The target is a bacterial ABM domain-containing protein.

Target sequence: MYLLQGKLLAKEGEREQLAAILLQAAALMEQAEGCRLYAVATQAADPYGVHITELWKDQSAHDASLNVAGVRELIMQAMPLLAEPPQKGQEYTVLGGLGI

Starting binder sequence: SPPGAYFQPLFNLLQSANSPEIAAGASRLMRMGFRPWRKSRAGELEGLVEGLEELLRELEAFVREQEPEMSEFSRRSAREFREALLEEIERAKQ

Computed backbone of the complex, before any changes:
């Protein structure tokens, strides 16, 4: 399985709107083949970062999800809210675990 | 305003990177593509075409160097990025 951990940095005052957009993206992942987990989170001590943890069957399934209907529009809505360019998230090979 | 039609395929190219070299190149393209739309309006319309043309040159160099190792998804994303970028350049020239 393919685990991805990403972070987006919102402009001042925009973190909650950015998170809301990402939660809408998470809802669209119900349509995505191979999605096992899509979690959107914030940290109380960081008013800017929105964190996304994703678990996919493989990288191919993750890549295909970028074209799920509605995802493009949500990405484009999120872009003006970002303080910095998005980055490729940290990638992990999953060795196993509970709940997988 | 948004740096709009090319941003989606550029984002897809970045997020589908499957090697350190491809990820580094895609990250450079993202930093460049994020910038042309964020500068001050007063001076930036004059430099917009030049900035977009430089981004196109960097994309073409990236593709020449990395295409044999890119996934099919990434190759399609790069083609879509190029097409959208050419359209933005044409629109900016009016």
């Amino acid at each position: 399985m393919y685990l991805l951990q990403g972070k987006l940095l919102a402009k001042e005052g925009e973190r909650e709107q950015l998170a809301a957009i990402l939660l809408q993206a998470a809802a669209l992942m119900e349509q995505a083949e191979g999605c096992r987990l899509y979690a959107v989170a914030t940290q109380a001590a960081d008013p800017y970062g929105v964190h996304i943890t994703e678990l996919w069957k493989d990288q191919s399934a993750h890549d295909a999800s970028l074209n799920v209907a509605g995802v493009r529009e949500l990405i484009m809505q999120a872009m003006p809210l970002l303080a910095e360019p998005p980055q490729k998230g940290q990638e992990y090979t999953v060795l196993g675990g509970l709940g997988i | 305003s948004p740096p709009g039609a090319y941003f989606q395929p550029l984002f897809n190219l970045l997020q589908s990177a499957n090697s350190p070299e491809i990820a580094a190149g895609a990250s450079r393209l993202m930093r460049m593509g994020f910038r042309p739309w964020r500068k001050s309006r007063a001076g930036e319309l004059e430099g917009l075409v030049e900035g977009l043309e430089e981004l196109l040159r960097e994309l073409e160099a990236f593709v020449r160097e990395q295409e044999p190792e890119m996934s099919e998804f990434s190759r399609r994303s790069a083609r879509e990025f190029r097409e959208a970028l050419l359209e933005e350049i044409e629109r900016a020239k009016q």

All structures and effects on binding described here are computed predictions, plausible but never measured.

The first round's edit, F81M, was predicted to weaken binding. Neither phenylalanine nor methionine at this site in binder helix 4 made steady contact with the target. Any effect was presumably indirect, and the small contact shifts elsewhere did not explain it. The starting design remained the parent.

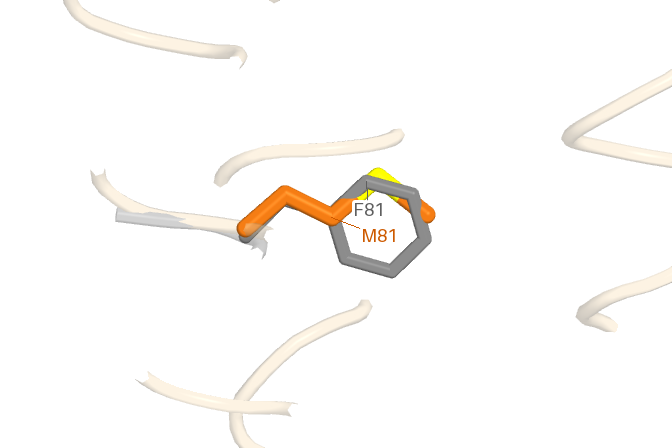
F81M, with the old side chain in gray and the new in orange; target residues, blue in close-ups, are too distant to appear here. In every panel, a dashed line is a polar contact in that particular model; the discussion ignores those that don't recur across predictions.

Taken alone, the Q8Y variant was predicted to bind more tightly than the parent. In binder helix 1, Gln8 had only rested against target Arg72. Tyrosine kept that contact, reached target Ile75, and hydrogen-bonded to target Asn67 and the backbone of Leu66. The ring's broader coverage probably outweighed the loss of binder Asn12's hydrogen bond to target Asn67. This variant became the parent.

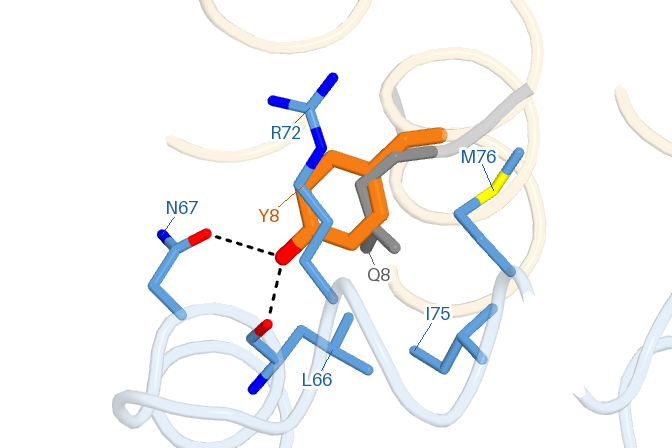
Q8Y beside target Leu66, Asn67, Arg72, Ile75 and Met76.

Checked in silico, M30L looked like a large downgrade in predicted binding. Met30, in binder helix 2, lay against target Pro86, while leucine touched both Pro85 and Pro86. Binder Trp37 lost target Pro80 as binder Pro3 gained it. The contacts alone did not account for so large a penalty, though a shorter, branched side chain may have seated the helix differently. Met30 was retained.

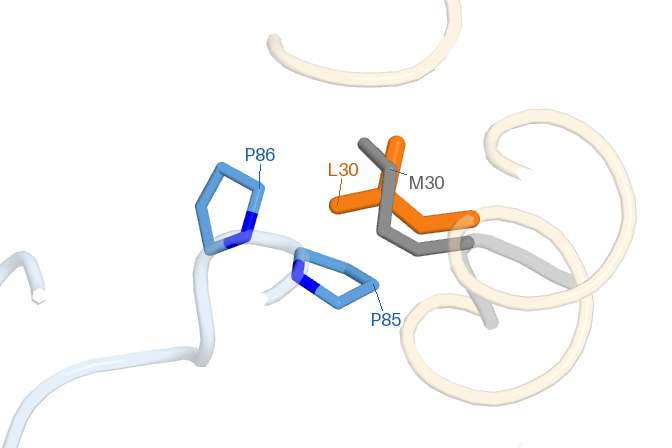
M30L beside target Pro85 and Pro86.

The predicted effect of Q15N was to leave binding about as it was. The shorter side chain in binder helix 1 gave up its contact with target Leu66, but the backbone hydrogen bond to target Lys88 survived. That side-chain packing therefore seemed dispensable. The parent was unchanged.

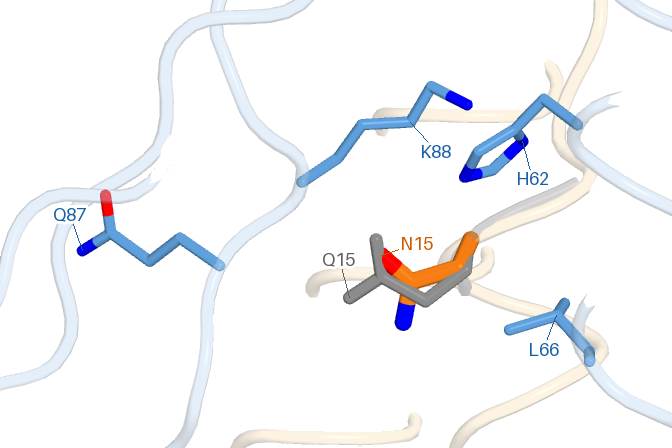
Q15N with target His62, Leu66, Gln87 and Lys88.

On its own, S16K was expected to bind far less tightly than the parent. Ser16, at the end of binder helix 1, sat against target Asp63 and made a backbone hydrogen bond to target Gln59. Lysine found contacts with target Asp63 and Leu66, but binder residues 16 and 17 both lost their backbone bonds to Gln59, and binder Asn12 and Gln15 came away from Leu66. The long side chain probably prevented a close approach, and the edit was dropped.

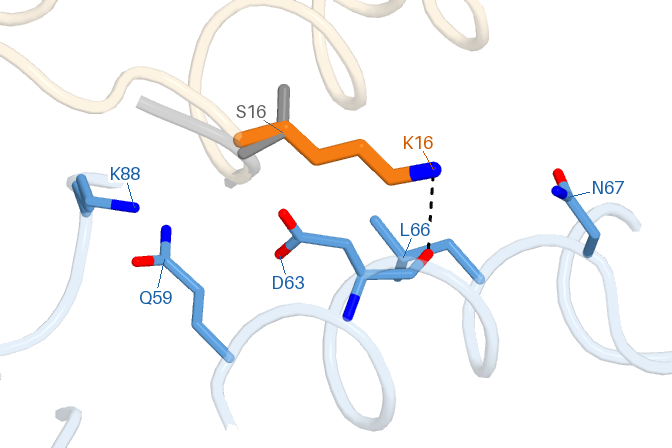
S16K among target Gln59, Asp63, Leu66, Asn67 and Lys88.

When modelled, F34K looked like a severe downgrade in binding. Phe34 in binder helix 2 had covered target Glu84, Pro85 and Pro86. The variant could not be placed reliably on the target, so its contacts were unknown. Proline rings pair well with aromatic faces, and a flexible, charged lysine likely removed an anchor. Phe34 stayed.

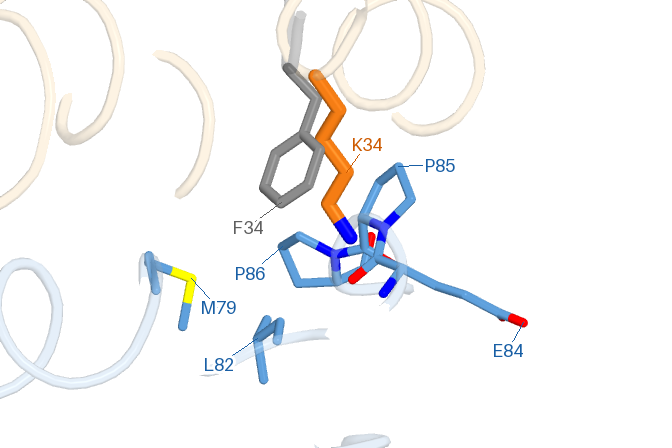
F34K laid onto the parent's pose, with target Met79, Leu82, Glu84, Pro85 and Pro86.

What M30W did to predicted binding was weaken it. Tryptophan kept target Pro86 and added Met79 and Pro85, but binder Phe7 lost target Met76, binder Ala17 lost its bond to target Gln59, and binder Phe34 lost target Glu84. The bulky indole may have won its local contacts at the expense of the wider fit. It was not carried forward.

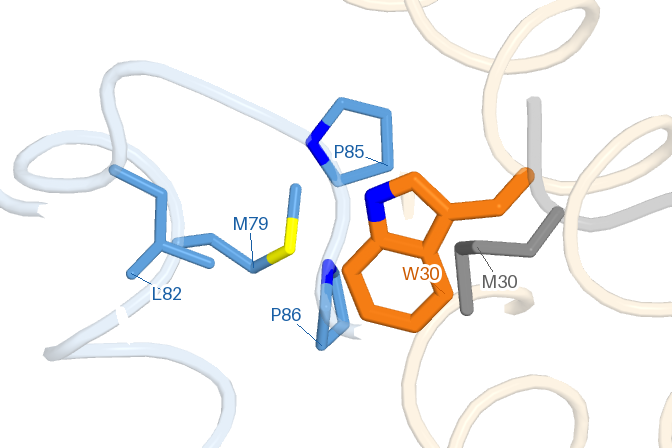
M30W near target Met79, Leu82, Pro85 and Pro86.

The M30F variant was predicted to bind about as tightly as the parent. Phenylalanine touched target Met79 as well as Pro86, and the binder's backbone bonds to target Gln59 survived. Together with leucine and tryptophan, this suggested that shape mattered more at binder position 30 than hydrophobicity alone: a flexible chain or a single flat ring could fit. The parent kept methionine.

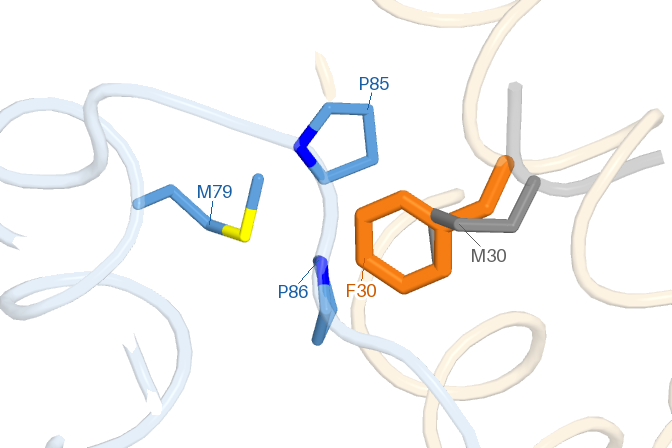
M30F near target Met79, Pro85 and Pro86.

Checked computationally, R41L looked like a wash. Arg41 in binder helix 2 had leaned on target Pro80, which leucine only grazed. That contact apparently contributed little, and the edit was set aside.

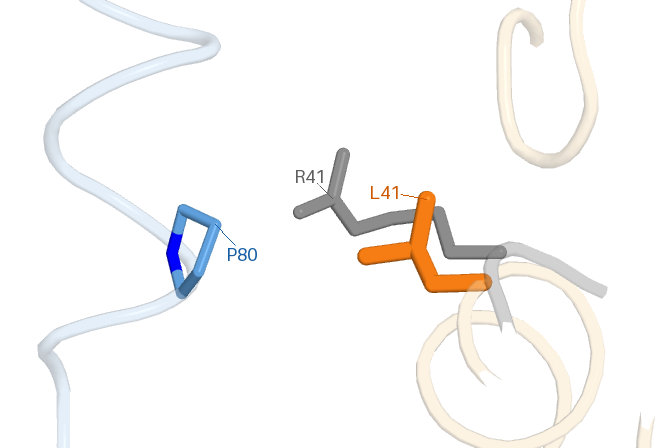
R41L beside target Pro80.

The computed effect of N12K was to strengthen binding. In the parent, Asn12 of binder helix 1 touched only target Leu66. Lysine held that contact and restored the hydrogen bond to target Asn67 that this position had lost with Q8Y. Its length plausibly let it lie along the leucine while its amine reached the asparagine. Elsewhere, binder Ala23 met target Lys88 and binder Gln15 left Leu66. Q8Y/N12K became the parent.

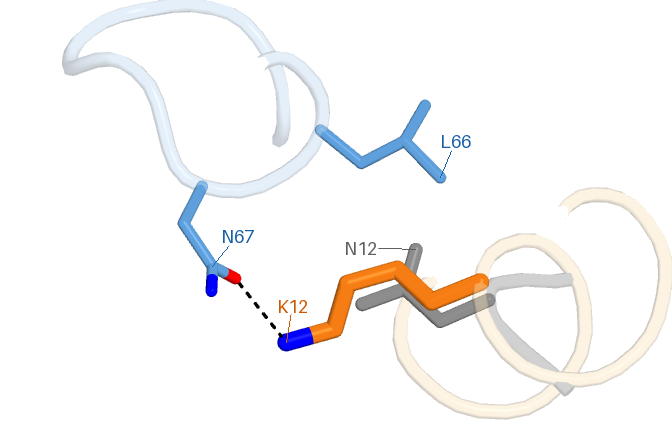
N12K with target Leu66 and Asn67.

Taken alone, Y8W was expected to bind about as tightly as this parent. Tryptophan gave up both of the tyrosine's hydrogen bonds but spread across target Leu66, Arg72, Ile75 and Met76. Extra packing may have paid for the missing bonds, suggesting that aromatic surface was the useful feature the two residues shared. Binder Tyr8 stayed.

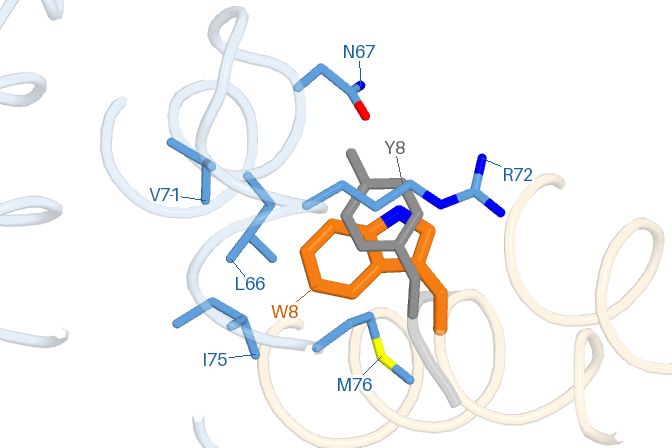
Y8W among target Leu66, Asn67, Val71, Arg72, Ile75 and Met76.

In silico, A23Q came out roughly even in predicted binding. Alanine and glutamine at this site in binder helix 2 both rested against target Lys88, and the added amide formed no hydrogen bond with the target. The edit was not kept.

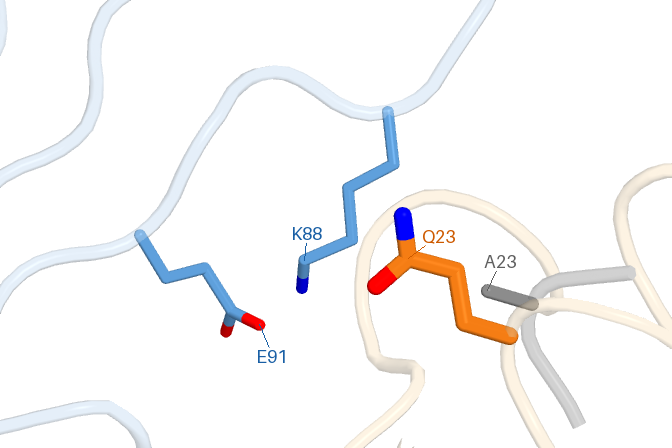
A23Q near target Lys88 and Glu91.

What S16R did to modelled binding was weaken it sharply. Arginine formed a salt bridge with target Asp63, yet the backbone bonds from binder residues 16 and 17 to target Gln59 disappeared, as they had with lysine. Binder Gln15 also lost its bond to the backbone of target Gln87. Complementary charge apparently could not make up for excess size, so Ser16 remained.

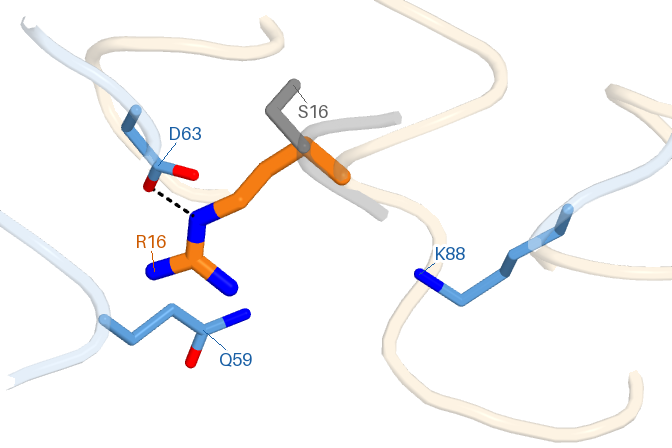
S16R with target Gln59, Asp63 and Lys88.

By itself, R41Y was predicted to match the parent's affinity. Binder Arg41 now lay near target Lys11, another positive charge, and tyrosine replaced that pairing with a contact on target Pro80. As in the leucine round, removing the charge brought no clear benefit, so any repulsion was probably mild. Arg41 was left in place.

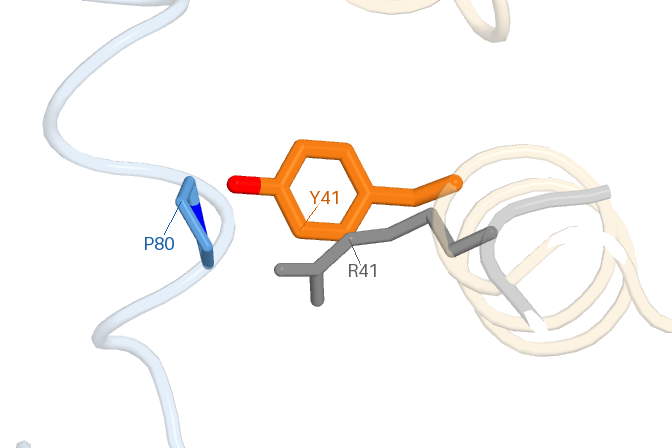
R41Y beside target Pro80.

Once modelled, P3E also looked like a wash. Neither proline nor glutamate in the binder's N-terminal loop held a lasting contact with the target, consistent with a tolerant position. The parent stood.

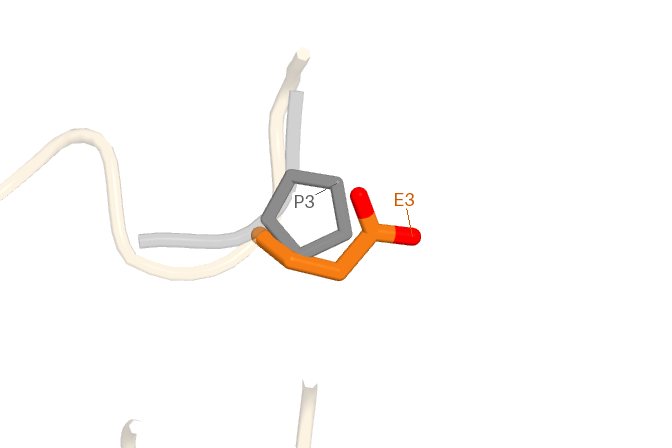
P3E, with no target residue near enough to be drawn.

The expected effect of F11L was to leave binding essentially as it was. Phe11 in binder helix 1 spanned target Leu66, Ile75 and Pro86, whereas leucine reached only Pro86. Other residues may have compensated, since binder Phe7 gained target Pro86 and binder Tyr8 and Trp37 gained target Met76. The parent kept Phe11.

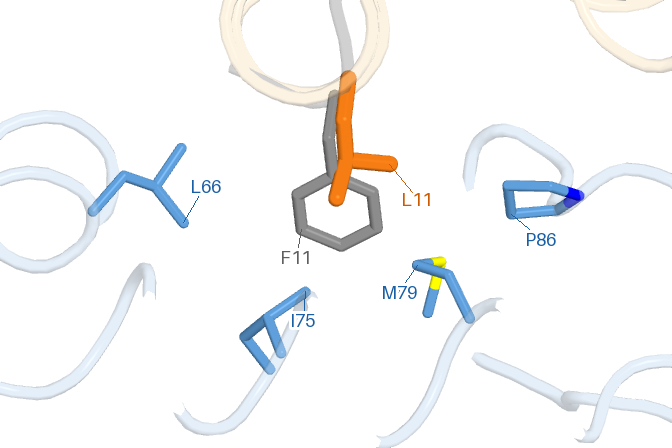
F11L among target Leu66, Ile75, Met79 and Pro86.

Taken alone, the K12H variant was predicted to bind less tightly than the parent. Histidine still touched target Leu66 but made no hydrogen bond to Asn67, and binder Tyr8 lost both its own bond to Asn67 and its contact with target Ile75. Like asparagine, histidine may have lacked the reach to serve Asn67 alongside the tyrosine. Lys12 was retained.

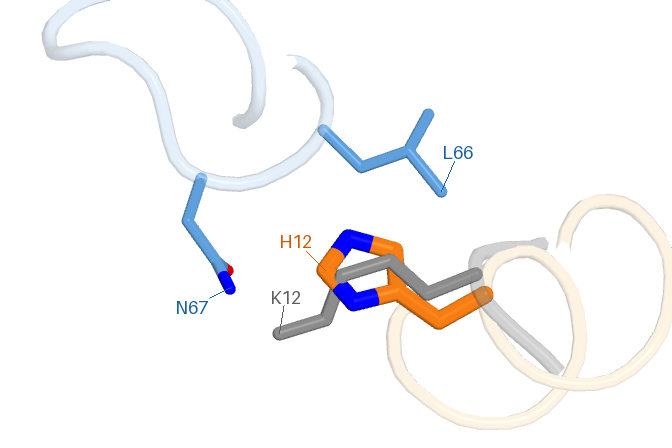
K12H with target Leu66 and Asn67.

Checked in silico, A17K looked like a downgrade in predicted binding. Ala17, in the loop after binder helix 1, had made a backbone hydrogen bond to target Gln59. Lysine lay against Gln59 and its backbone bonded to target Asp63 instead, while binder Ser16 lost its contacts with both. A long side chain seemed again to have displaced this close-fitting turn, and the edit was dropped.

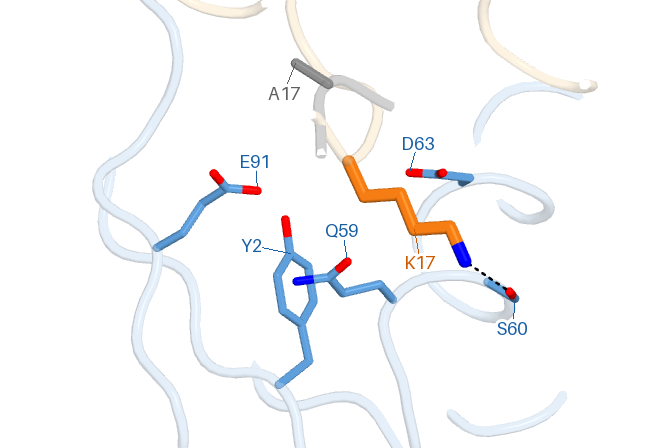
A17K, with the parent laid onto the new pose, near target Tyr2, Gln59, Ser60, Asp63 and Glu91.

The best design overall was Q8Y/N12K, predicted to bind far better than the start, with a confidently modelled interface.

Final binder sequence: SPPGAYFYPLFKLLQSANSPEIAAGASRLMRMGFRPWRKSRAGELEGLVEGLEELLRELEAFVREQEPEMSEFSRRSAREFREALLEEIERAKQ

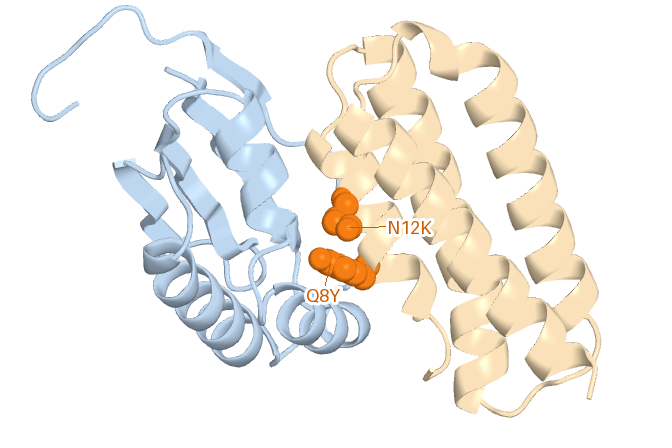
The whole final complex, with the target pale blue, the binder pale orange and the Q8Y/N12K side chains as orange spheres.

Against target Leu66, Asn67, Arg72 and Ile75, the predictions favored a large aromatic at binder position 8, either tyrosine or tryptophan, and a long hydrogen-bond donor at position 12, where lysine outranked asparagine and histidine. Over target Pro85 and Pro86, they favored phenylalanine at binder position 34 and methionine or phenylalanine at position 30. Near target Gln59 and Asp63, they favored the binder's small Ser16 and Ala17, whose backbones could bond to Gln59.

Binder positions 3, 11, 15, 23 and 41 tolerated the edits tried without predicted gain, while binder Phe81 was better kept despite lying outside the interface. The choices to avoid were leucine or tryptophan at binder position 30, lysine in place of the ring at 34, and long, positively charged side chains at 16 or 17, even with target Asp63 close enough to offer a salt bridge.